# Ranking nanobody variants against tRNA pseudouridine synthase A

Target, tRNA pseudouridine synthase A from Chloroflexota (possibly a single domain): MTSLSGSVVMKVASIIEYDGSKYHGFQYQMELSTIQGELENSIEKLTGEKVRVSGAGRTDAGVHASGQVITFNLKSTADFTSIAGGINHYLPDDIALKSTYRVEDMFDPRRDAVSRIYRYKIWNSSVRTPLMRGVTAQIRGDLDLLEMKKGADIYLGAHDFAKFSSPLSMDGASTVRRIISSVISQKGNIIEYRVEGNAFLPHQVRRMVGALVDVGRKMISTEDLTRMIDCNSDKIAHSVPPQGLNLEEVRYDGFPPLKQNLSCLA

Starting nanobody: EVQLVESGGGLVQPGGSLTLSCAASGFTFSFAQMAWYRQAPGKKRELVAGIGLFGGTVYMDSVKGRFTISRDNAKNSVYLQMNSLRAEDTAVYYCAALGYDDVDTDYWGQGTLVTVSS

The two are predicted to dock like this:
Amino acid sequence: MTSLSGSVVMKVASIIEYDGSKYHGFQYQMELSTIQGELENSIEKLTGEKVRVSGAGRTDAGVHASGQVITFNLKSTADFTSIAGGINHYLPDDIALKSTYRVEDMFDPRRDAVSRIYRYKIWNSSVRTPLMRGVTAQIRGDLDLLEMKKGADIYLGAHDFAKFSSPLSMDGASTVRRIISSVISQKGNIIEYRVEGNAFLPHQVRRMVGALVDVGRKMISTEDLTRMIDCNSDKIAHSVPPQGLNLEEVRYDGFPPLKQNLSCLA
Amino acid sequence: EVQLVESGGGLVQPGGSLTLSCAASGFTFSFAQMAWYRQAPGKKRELVAGIGLFGGTVYMDSVKGRFTISRDNAKNSVYLQMNSLRAEDTAVYYCAALGYDDVDTDYWGQGTLVTVSS
Repeated sequence: MTSLSGSVVMKVASIIEYDGSKYHGFQYQMELSTIQGELENSIEKLTGEKVRVSGAGRTDAGVHASGQVITFNLKSTADFTSIAGGINHYLPDDIALKSTYRVEDMFDPRRDAVSRIYRYKIWNSSVRTPLMRGVTAQIRGDLDLLEMKKGADIYLGAHDFAKFSSPLSMDGASTVRRIISSVISQKGNIIEYRVEGNAFLPHQVRRMVGALVDVGRKMISTEDLTRMIDCNSDKIAHSVPPQGLNLEEVRYDGFPPLKQNLSCLA
Repeated sequence: EVQLVESGGGLVQPGGSLTLSCAASGFTFSFAQMAWYRQAPGKKRELVAGIGLFGGTVYMDSVKGRFTISRDNAKNSVYLQMNSLRAEDTAVYYCAALGYDDVDTDYWGQGTLVTVSS
């Protein structure tokens, strides 16, 4: 973009972190606190510009992110290198820009994403965990970890995940998604599910975890789970609590730039 | 100590074939999702193919139908059969064990170079 009078219209991309517990999701909603709303308000306080913030993924109410990717356009003549620090000054303590970059005008954080990585944390114990309560879901009772690992393996590849989505989200768009990685591990009382996919349907990851918990509880078999994917069953997967879920990373071809992290310039 | 040792790379003409092998040690191989990634000069590492504990597979679109991932749990080995090779397949190929004992920790081999050139 070429400046005509010292004014520069530029597209900014940031990797952001947020604790979603006090928010009604990422996407702006009138009269509700949202991540997008706080970002737009803070940019306006810093720059005087009303901007629209776009995100790579619309995280549900109560869902966290350590690696959400956003973009916005600025017309300001202000030095770009101080923008991230200024925005962070106005943001609430539970939202932060972690790194910030100038990107090409055609960069689209949702369309251009190659994959998303989510992590879900389960606290598997009859005793609650005050310190981890905001970032885990407590699941009482024994969970068969080997069967859950078999279940996670079943998700790998391209499948129709309609049974793992909110019914209101199916508006004729494809419900086929490709799972690139699907792994479970346990460390003490924490069971973690990490999944990478090209994209996800609304609530999909939380419902995938719900089905894995049901497998772990022996309420359904891995054979039942196989029938649920590709819509060969009447069952619809239930959703697990949102606070266990973190949007960890959004991957792109060519972003972030290897040579530059502009957060060091702010 | 987790070790992943790739072999089978080399120079091949377009249309040719190669088989990559990865020997794994230092972990319970049958409990890990295994994958092949590749990195061309100036590009980020990208998934080529993955294989789950029980034989589920995933391929990137550009290699589907040409490449086949397989595993042999008795030999602690994962393989990538590459057929109908093209110049754009030129890259360093890496074996990976994904999230075996800690979902935060992936293990990587040193890589093996595949060059597709006439």

The site covered a helix bearing target Asp153, the loop after it, and strands where hydrophobic Ile180 and Val183 lay among charged residues such as Arg119, Arg178 and Arg194. The binder's CDR2 met the helix and loop, while CDR3 lay against the strands.

All structures and outcomes here were computed, with designs judged at the predicted interface rather than measured. Numbering is sequential along each chain, not an antibody scheme, and "the template" means the best design so far.

## Mutant 1: Val58Glu, Tyr59Asp, Val103Tyr

With Val58Glu and Tyr59Asp in CDR2 and Val103Tyr in CDR3, predicted affinity fell far below the template's. Binder Val58 had rested against target Leu156, Gly157, Arg178 and Ile180, and Tyr59 had grazed Arg178. Binder Val103 had contacted target Arg119, Ser185, Glu192 and Arg194. No reliable pose emerged. A charge on a largely nonpolar patch or an oversized ring could have been responsible, but the effects could not be separated.

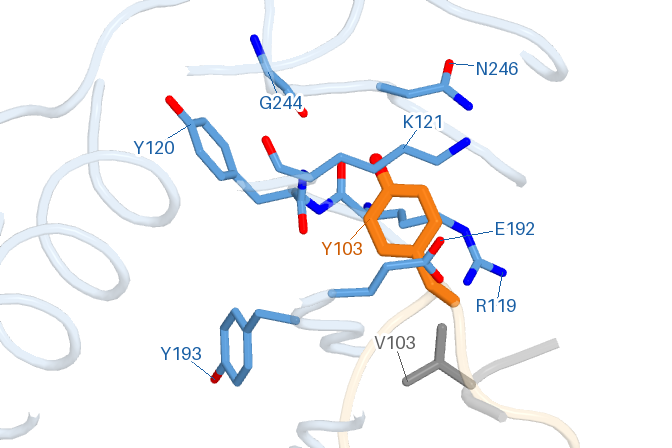
Val103Tyr laid onto the earlier pose, with the old side chain gray, the new one orange and target residues, including Arg119 and Glu192, blue. The close-ups each come from a single predicted structure, whose polar contacts are dashed; the description keeps to bonds found in a majority of the models.

## Mutant 2: Leu53Lys, Val58Tyr, Asp104Tyr

The computed verdict on Leu53Lys, Val58Tyr and Asp104Tyr was much weaker binding. In the template, the binder's Leu53 backbone hydrogen-bonded to target Asp153, and CDR3's Asp104 formed a salt bridge with target Arg119. The mutant could not be placed with confidence, so losing that bridge and crowding the Val58 patch were only possible explanations.

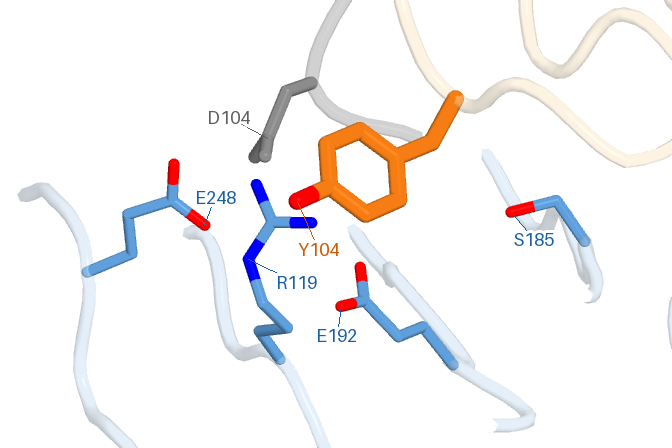
Asp104Tyr laid onto the earlier pose, with target Arg119, Ser185, Glu192 and Glu248.

## Mutant 3: Asp106Glu

The modelled interface for Asp106Glu was likely better than the template's. This CDR3 residue kept its salt bridge to target Arg194 and added one to Arg251, presumably because the extra methylene extended its reach, although it also approached the like-charged Glu196. Elsewhere, binder Phe54 gained contact with target Leu146 and Lys149, and binder Lys44 with target Asp253, while binder Val103 lost its hold on target Arg119 and Ser185. Glu106 was carried forward.

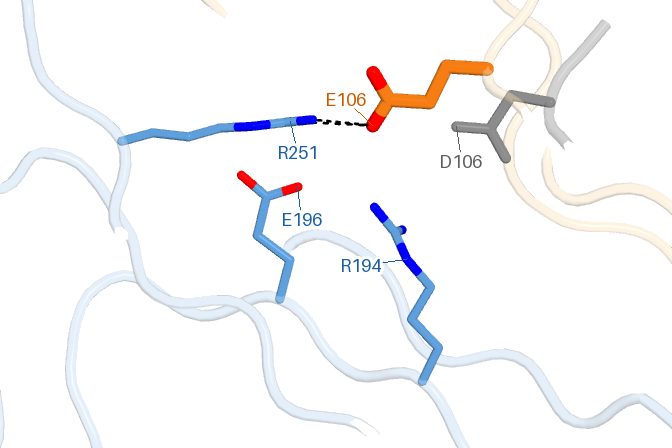
Asp106Glu with target Arg194, Glu196 and Arg251.

## Mutant 4: Val103Leu

For Val103Leu, the binding prediction was favorable. The CDR3 valine no longer had a steady partner, whereas leucine lay against target Val183, Ser185, Glu192 and Arg194 and hydrogen-bonded to Arg194 through its backbone. The longer side chain probably spanned a gap to the strands, where even charged residues offer aliphatic stems for packing. Leu103 joined the template.

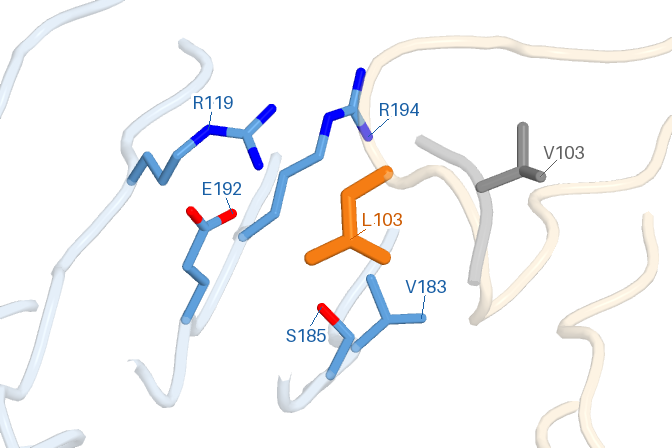
Val103Leu, with the old binder laid onto the new pose, beside target Val183, Ser185, Glu192 and Arg194.

## Mutant 5: Tyr100Ala

The binder bearing Tyr100Ala was predicted to engage the target more tightly than the template did. Neither residue made a consistent target contact from this CDR3 position, so the contacts did not explain the gain. Ala100 was kept.

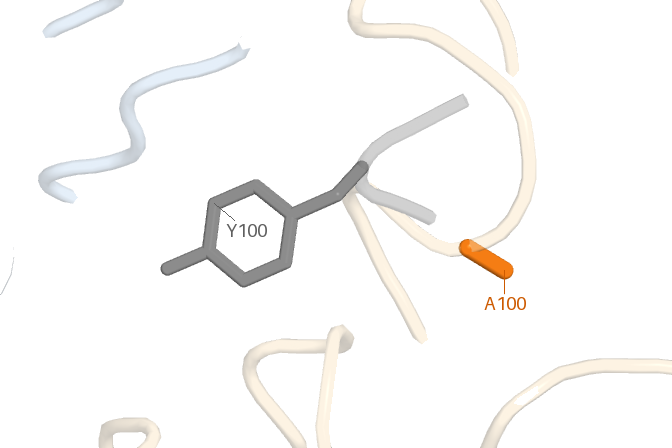
Tyr100Ala, with the old binder laid onto the new pose and no target residue near enough to draw.

## Mutant 6: Gly52Asn

Gly52Asn sharply decreased predicted affinity relative to the template. The CDR2 glycine had only brushed target Asp153 and Leu156. The mutant adopted a different pose, with Asn52 against target Met219 and Ile220 and hydrogen-bonded to the Met219 backbone. This suggested that the original pose had little room for a side chain here, and the template stood.

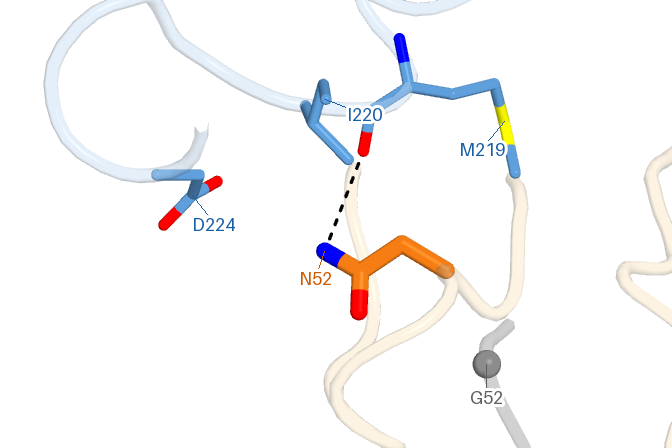
Gly52Asn, with the old binder laid onto the new pose, beside target Met219, Ile220 and Asp224.

## Mutant 7: Leu53Met, Gly56Asn, Gly99Pro

With Leu53Met and Gly56Asn in CDR2 and Gly99Pro in CDR3, computed binding improved. Binder positions 53 and 56 retained their backbone hydrogen bonds to target Asp153, and Asn56 added a side-chain bond to it while nestling against Asp153 and Leu156. Binder Pro99 gave up glycine's faint contact with target Val183, and binder Leu103 lost contact with target Glu192.

An amide is a good hydrogen-bond donor for a carboxylate, and proline may have stiffened CDR3, but no mutation was tested alone. All three entered the template.

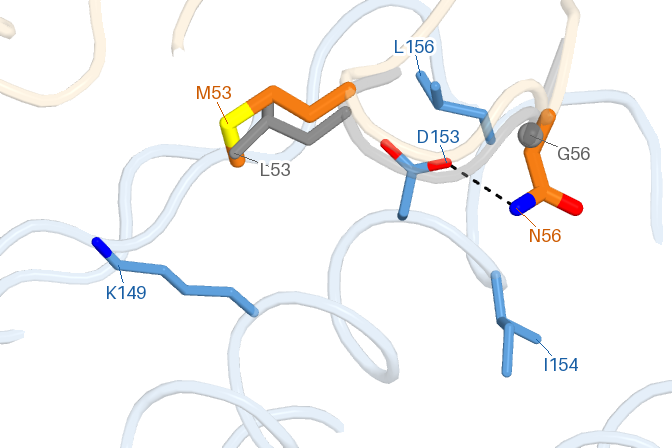
Gly56Asn and Leu53Met with target Lys149, Asp153, Ile154 and Leu156.

## Mutant 8: Gly52Phe, Val58Ile, Glu106Met

The predicted interface for Gly52Phe, Val58Ile and Glu106Met was likely far worse than the template's, and no dependable pose was found. Methionine could not replace binder Glu106's salt bridges to target Arg194 and Arg251, and phenylalanine put bulk where asparagine had already fared badly. Isoleucine was a milder substitute for the valine beside target Gly157 and Arg178, though its share was unknown.

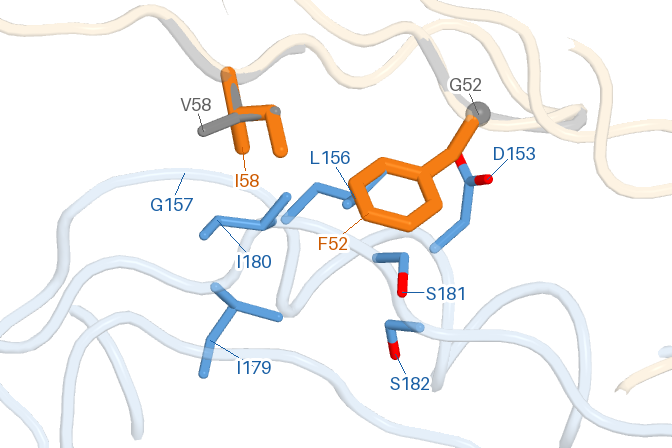
Val58Ile and Gly52Phe laid onto the earlier pose, with target Asp153, Leu156, Gly157 and Ile180.

## Mutant 9: Gly52Leu

For Gly52Leu, the computed verdict was strongly unfavorable, with no trustworthy pose. A hydrophobic side chain beside target Asp153 and Leu156 thus failed as the polar one had. The likely inference was that CDR2 needed glycine's small size or backbone freedom.

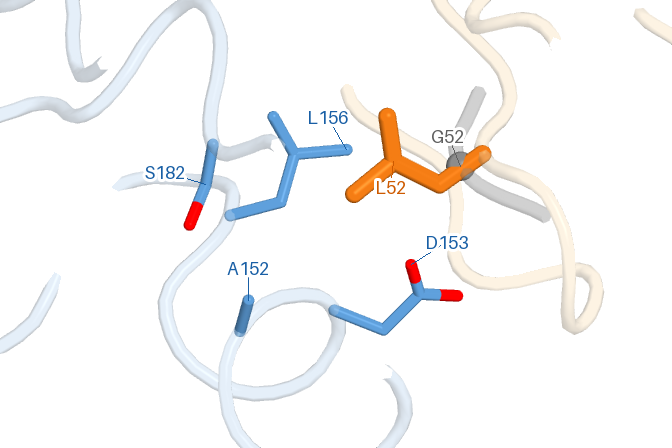
Gly52Leu with target Ala152, Asp153, Leu156 and Ser182.

## Mutant 10: Asn56Ser, Val58Leu, Tyr59Leu

The binder carrying Asn56Ser, Val58Leu and Tyr59Leu in CDR2 was expected to bind about as tightly as the template. Ser56 still hydrogen-bonded to target Asp153 but no longer reached Leu156. Binder Leu58 added target Leu156 and Ile180 to valine's contacts, while binder Leu59 lost the backbone bond that Tyr59 had made to target Arg178.

Binder Lys44 also gained a salt bridge to target Asp253, and binder Met60 met target Arg178. Gains and losses may have cancelled, and the template was unchanged.

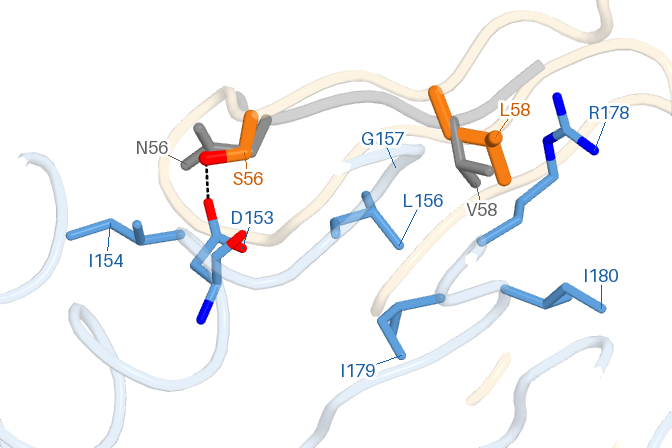
Val58Leu and Asn56Ser with target Asp153, Leu156, Gly157, Arg178 and Ile180.

## Mutant 11: Phe54Tyr

With Phe54Tyr, predicted affinity roughly matched the template's. Either ring at this CDR2 position lay along target Leu146, Lys149, Lys150 and Asp153, with the same backbone bond to Asp153. The hydroxyl apparently added little, and Phe54 stayed.

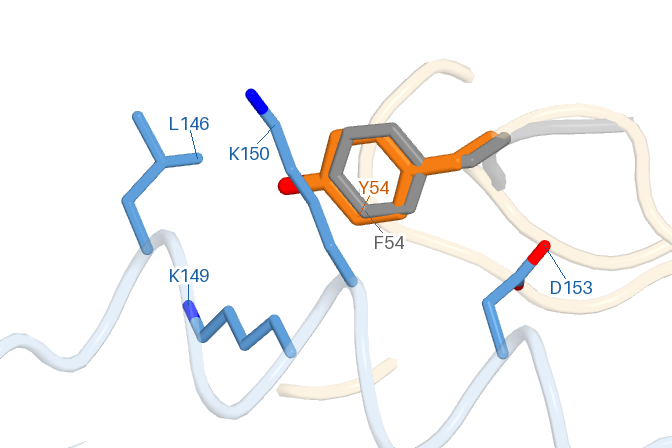
Phe54Tyr with target Leu146, Lys149, Lys150 and Asp153.

## Mutant 12: Gln33Leu

Gln33Leu in CDR1 greatly worsened modelled binding. Glutamine had touched target Leu156 and Ser181 and hydrogen-bonded to the backbone of Ile180 and Ser182, which a leucine side chain cannot do. The pose shifted, leaving binder Leu33 skimming target Asp214, Arg217, Met219 and His238, and binder Asn56 lost its side-chain bond to target Asp153.

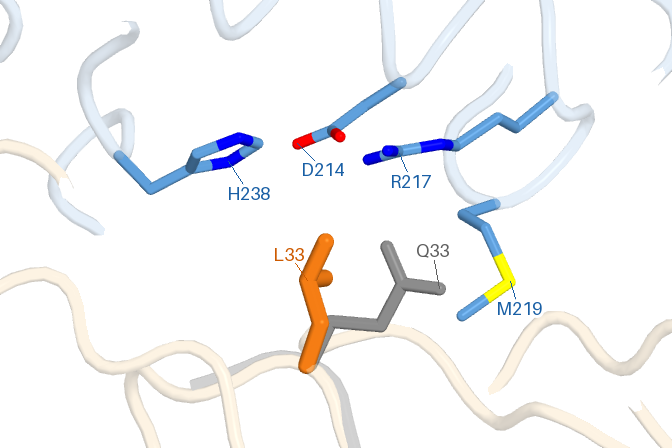
Gln33Leu, with the old binder laid onto the new pose, beside target Asp214, Arg217, Met219 and His238.

## Mutant 13: Gln33Ile

The computed interface for Gln33Ile was likely much poorer than the template's, and the binder found no convincing placement. Both hydrophobic replacements removed the amide that bonded to the target's backbone at Ile180 and Ser182, suggesting that those bonds anchored the pose. Gln33 remained.

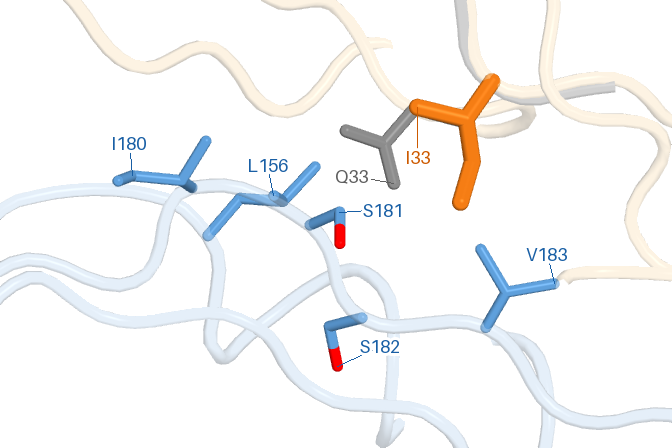
Gln33Ile laid onto the earlier pose, with target Leu156, Ile180, Ser181 and Ser182.

## Mutant 14: Met53Glu

For Met53Glu, the predicted effect on binding was neutral. Both residues bonded to target Asp153 through the CDR2 backbone, which probably explains why a negative charge was tolerated so near an aspartate. The template kept Met53.

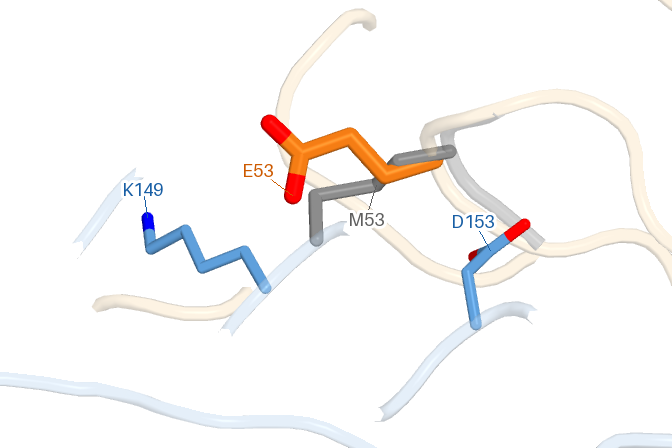
Met53Glu with target Lys149 and Asp153.

## The overall best and what this target wants

Mutant 7 was the overall best, with predicted binding far better than the starting design's. It carried Leu53Met, Gly56Asn, Gly99Pro, Tyr100Ala, Val103Leu and Asp106Glu.

Final sequence: EVQLVESGGGLVQPGGSLTLSCAASGFTFSFAQMAWYRQAPGKKRELVAGIGMFGNTVYMDSVKGRFTISRDNAKNSVYLQMNSLRAEDTAVYYCAALPADDLDTEYWGQGTLVTVSS

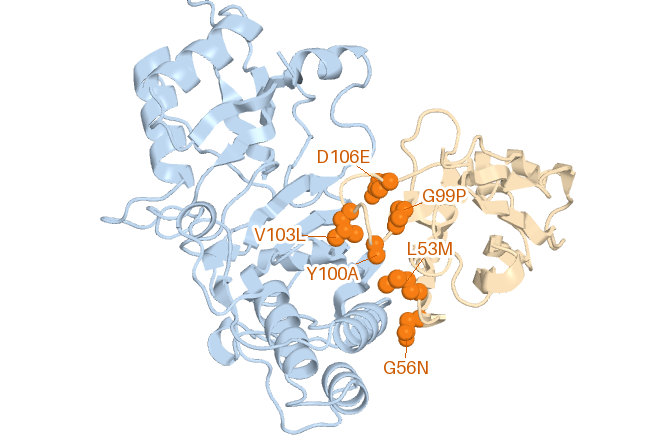
The whole final complex, with the target pale blue, the binder pale orange and side chains that differ from the start as orange spheres.

The predictions favor a CDR2 whose backbone, from position 53 to 56, hydrogen-bonds to target Asp153. Within it, they support Phe or Tyr at 54 against the helix and a small polar residue at 56, while 53 accepts Met or Glu. Binder position 58 suits an aliphatic side chain, although its alternatives were tested only in combinations. Binder Gln33 supplies an amide for the target's strand backbone, and binder Leu47 covers target Ile180.

Across the strands, the predictions favor leucine at binder position 103 and acidic partners for the target's arginines: Asp61 for Arg178, Asp104 for Arg119, and the longer Glu106 for both Arg194 and Arg251. They also prefer alanine to tyrosine at binder position 100, for no evident reason. The clearest things to avoid in the binder are bulk in place of Gly52 and a hydrophobic residue in place of Gln33.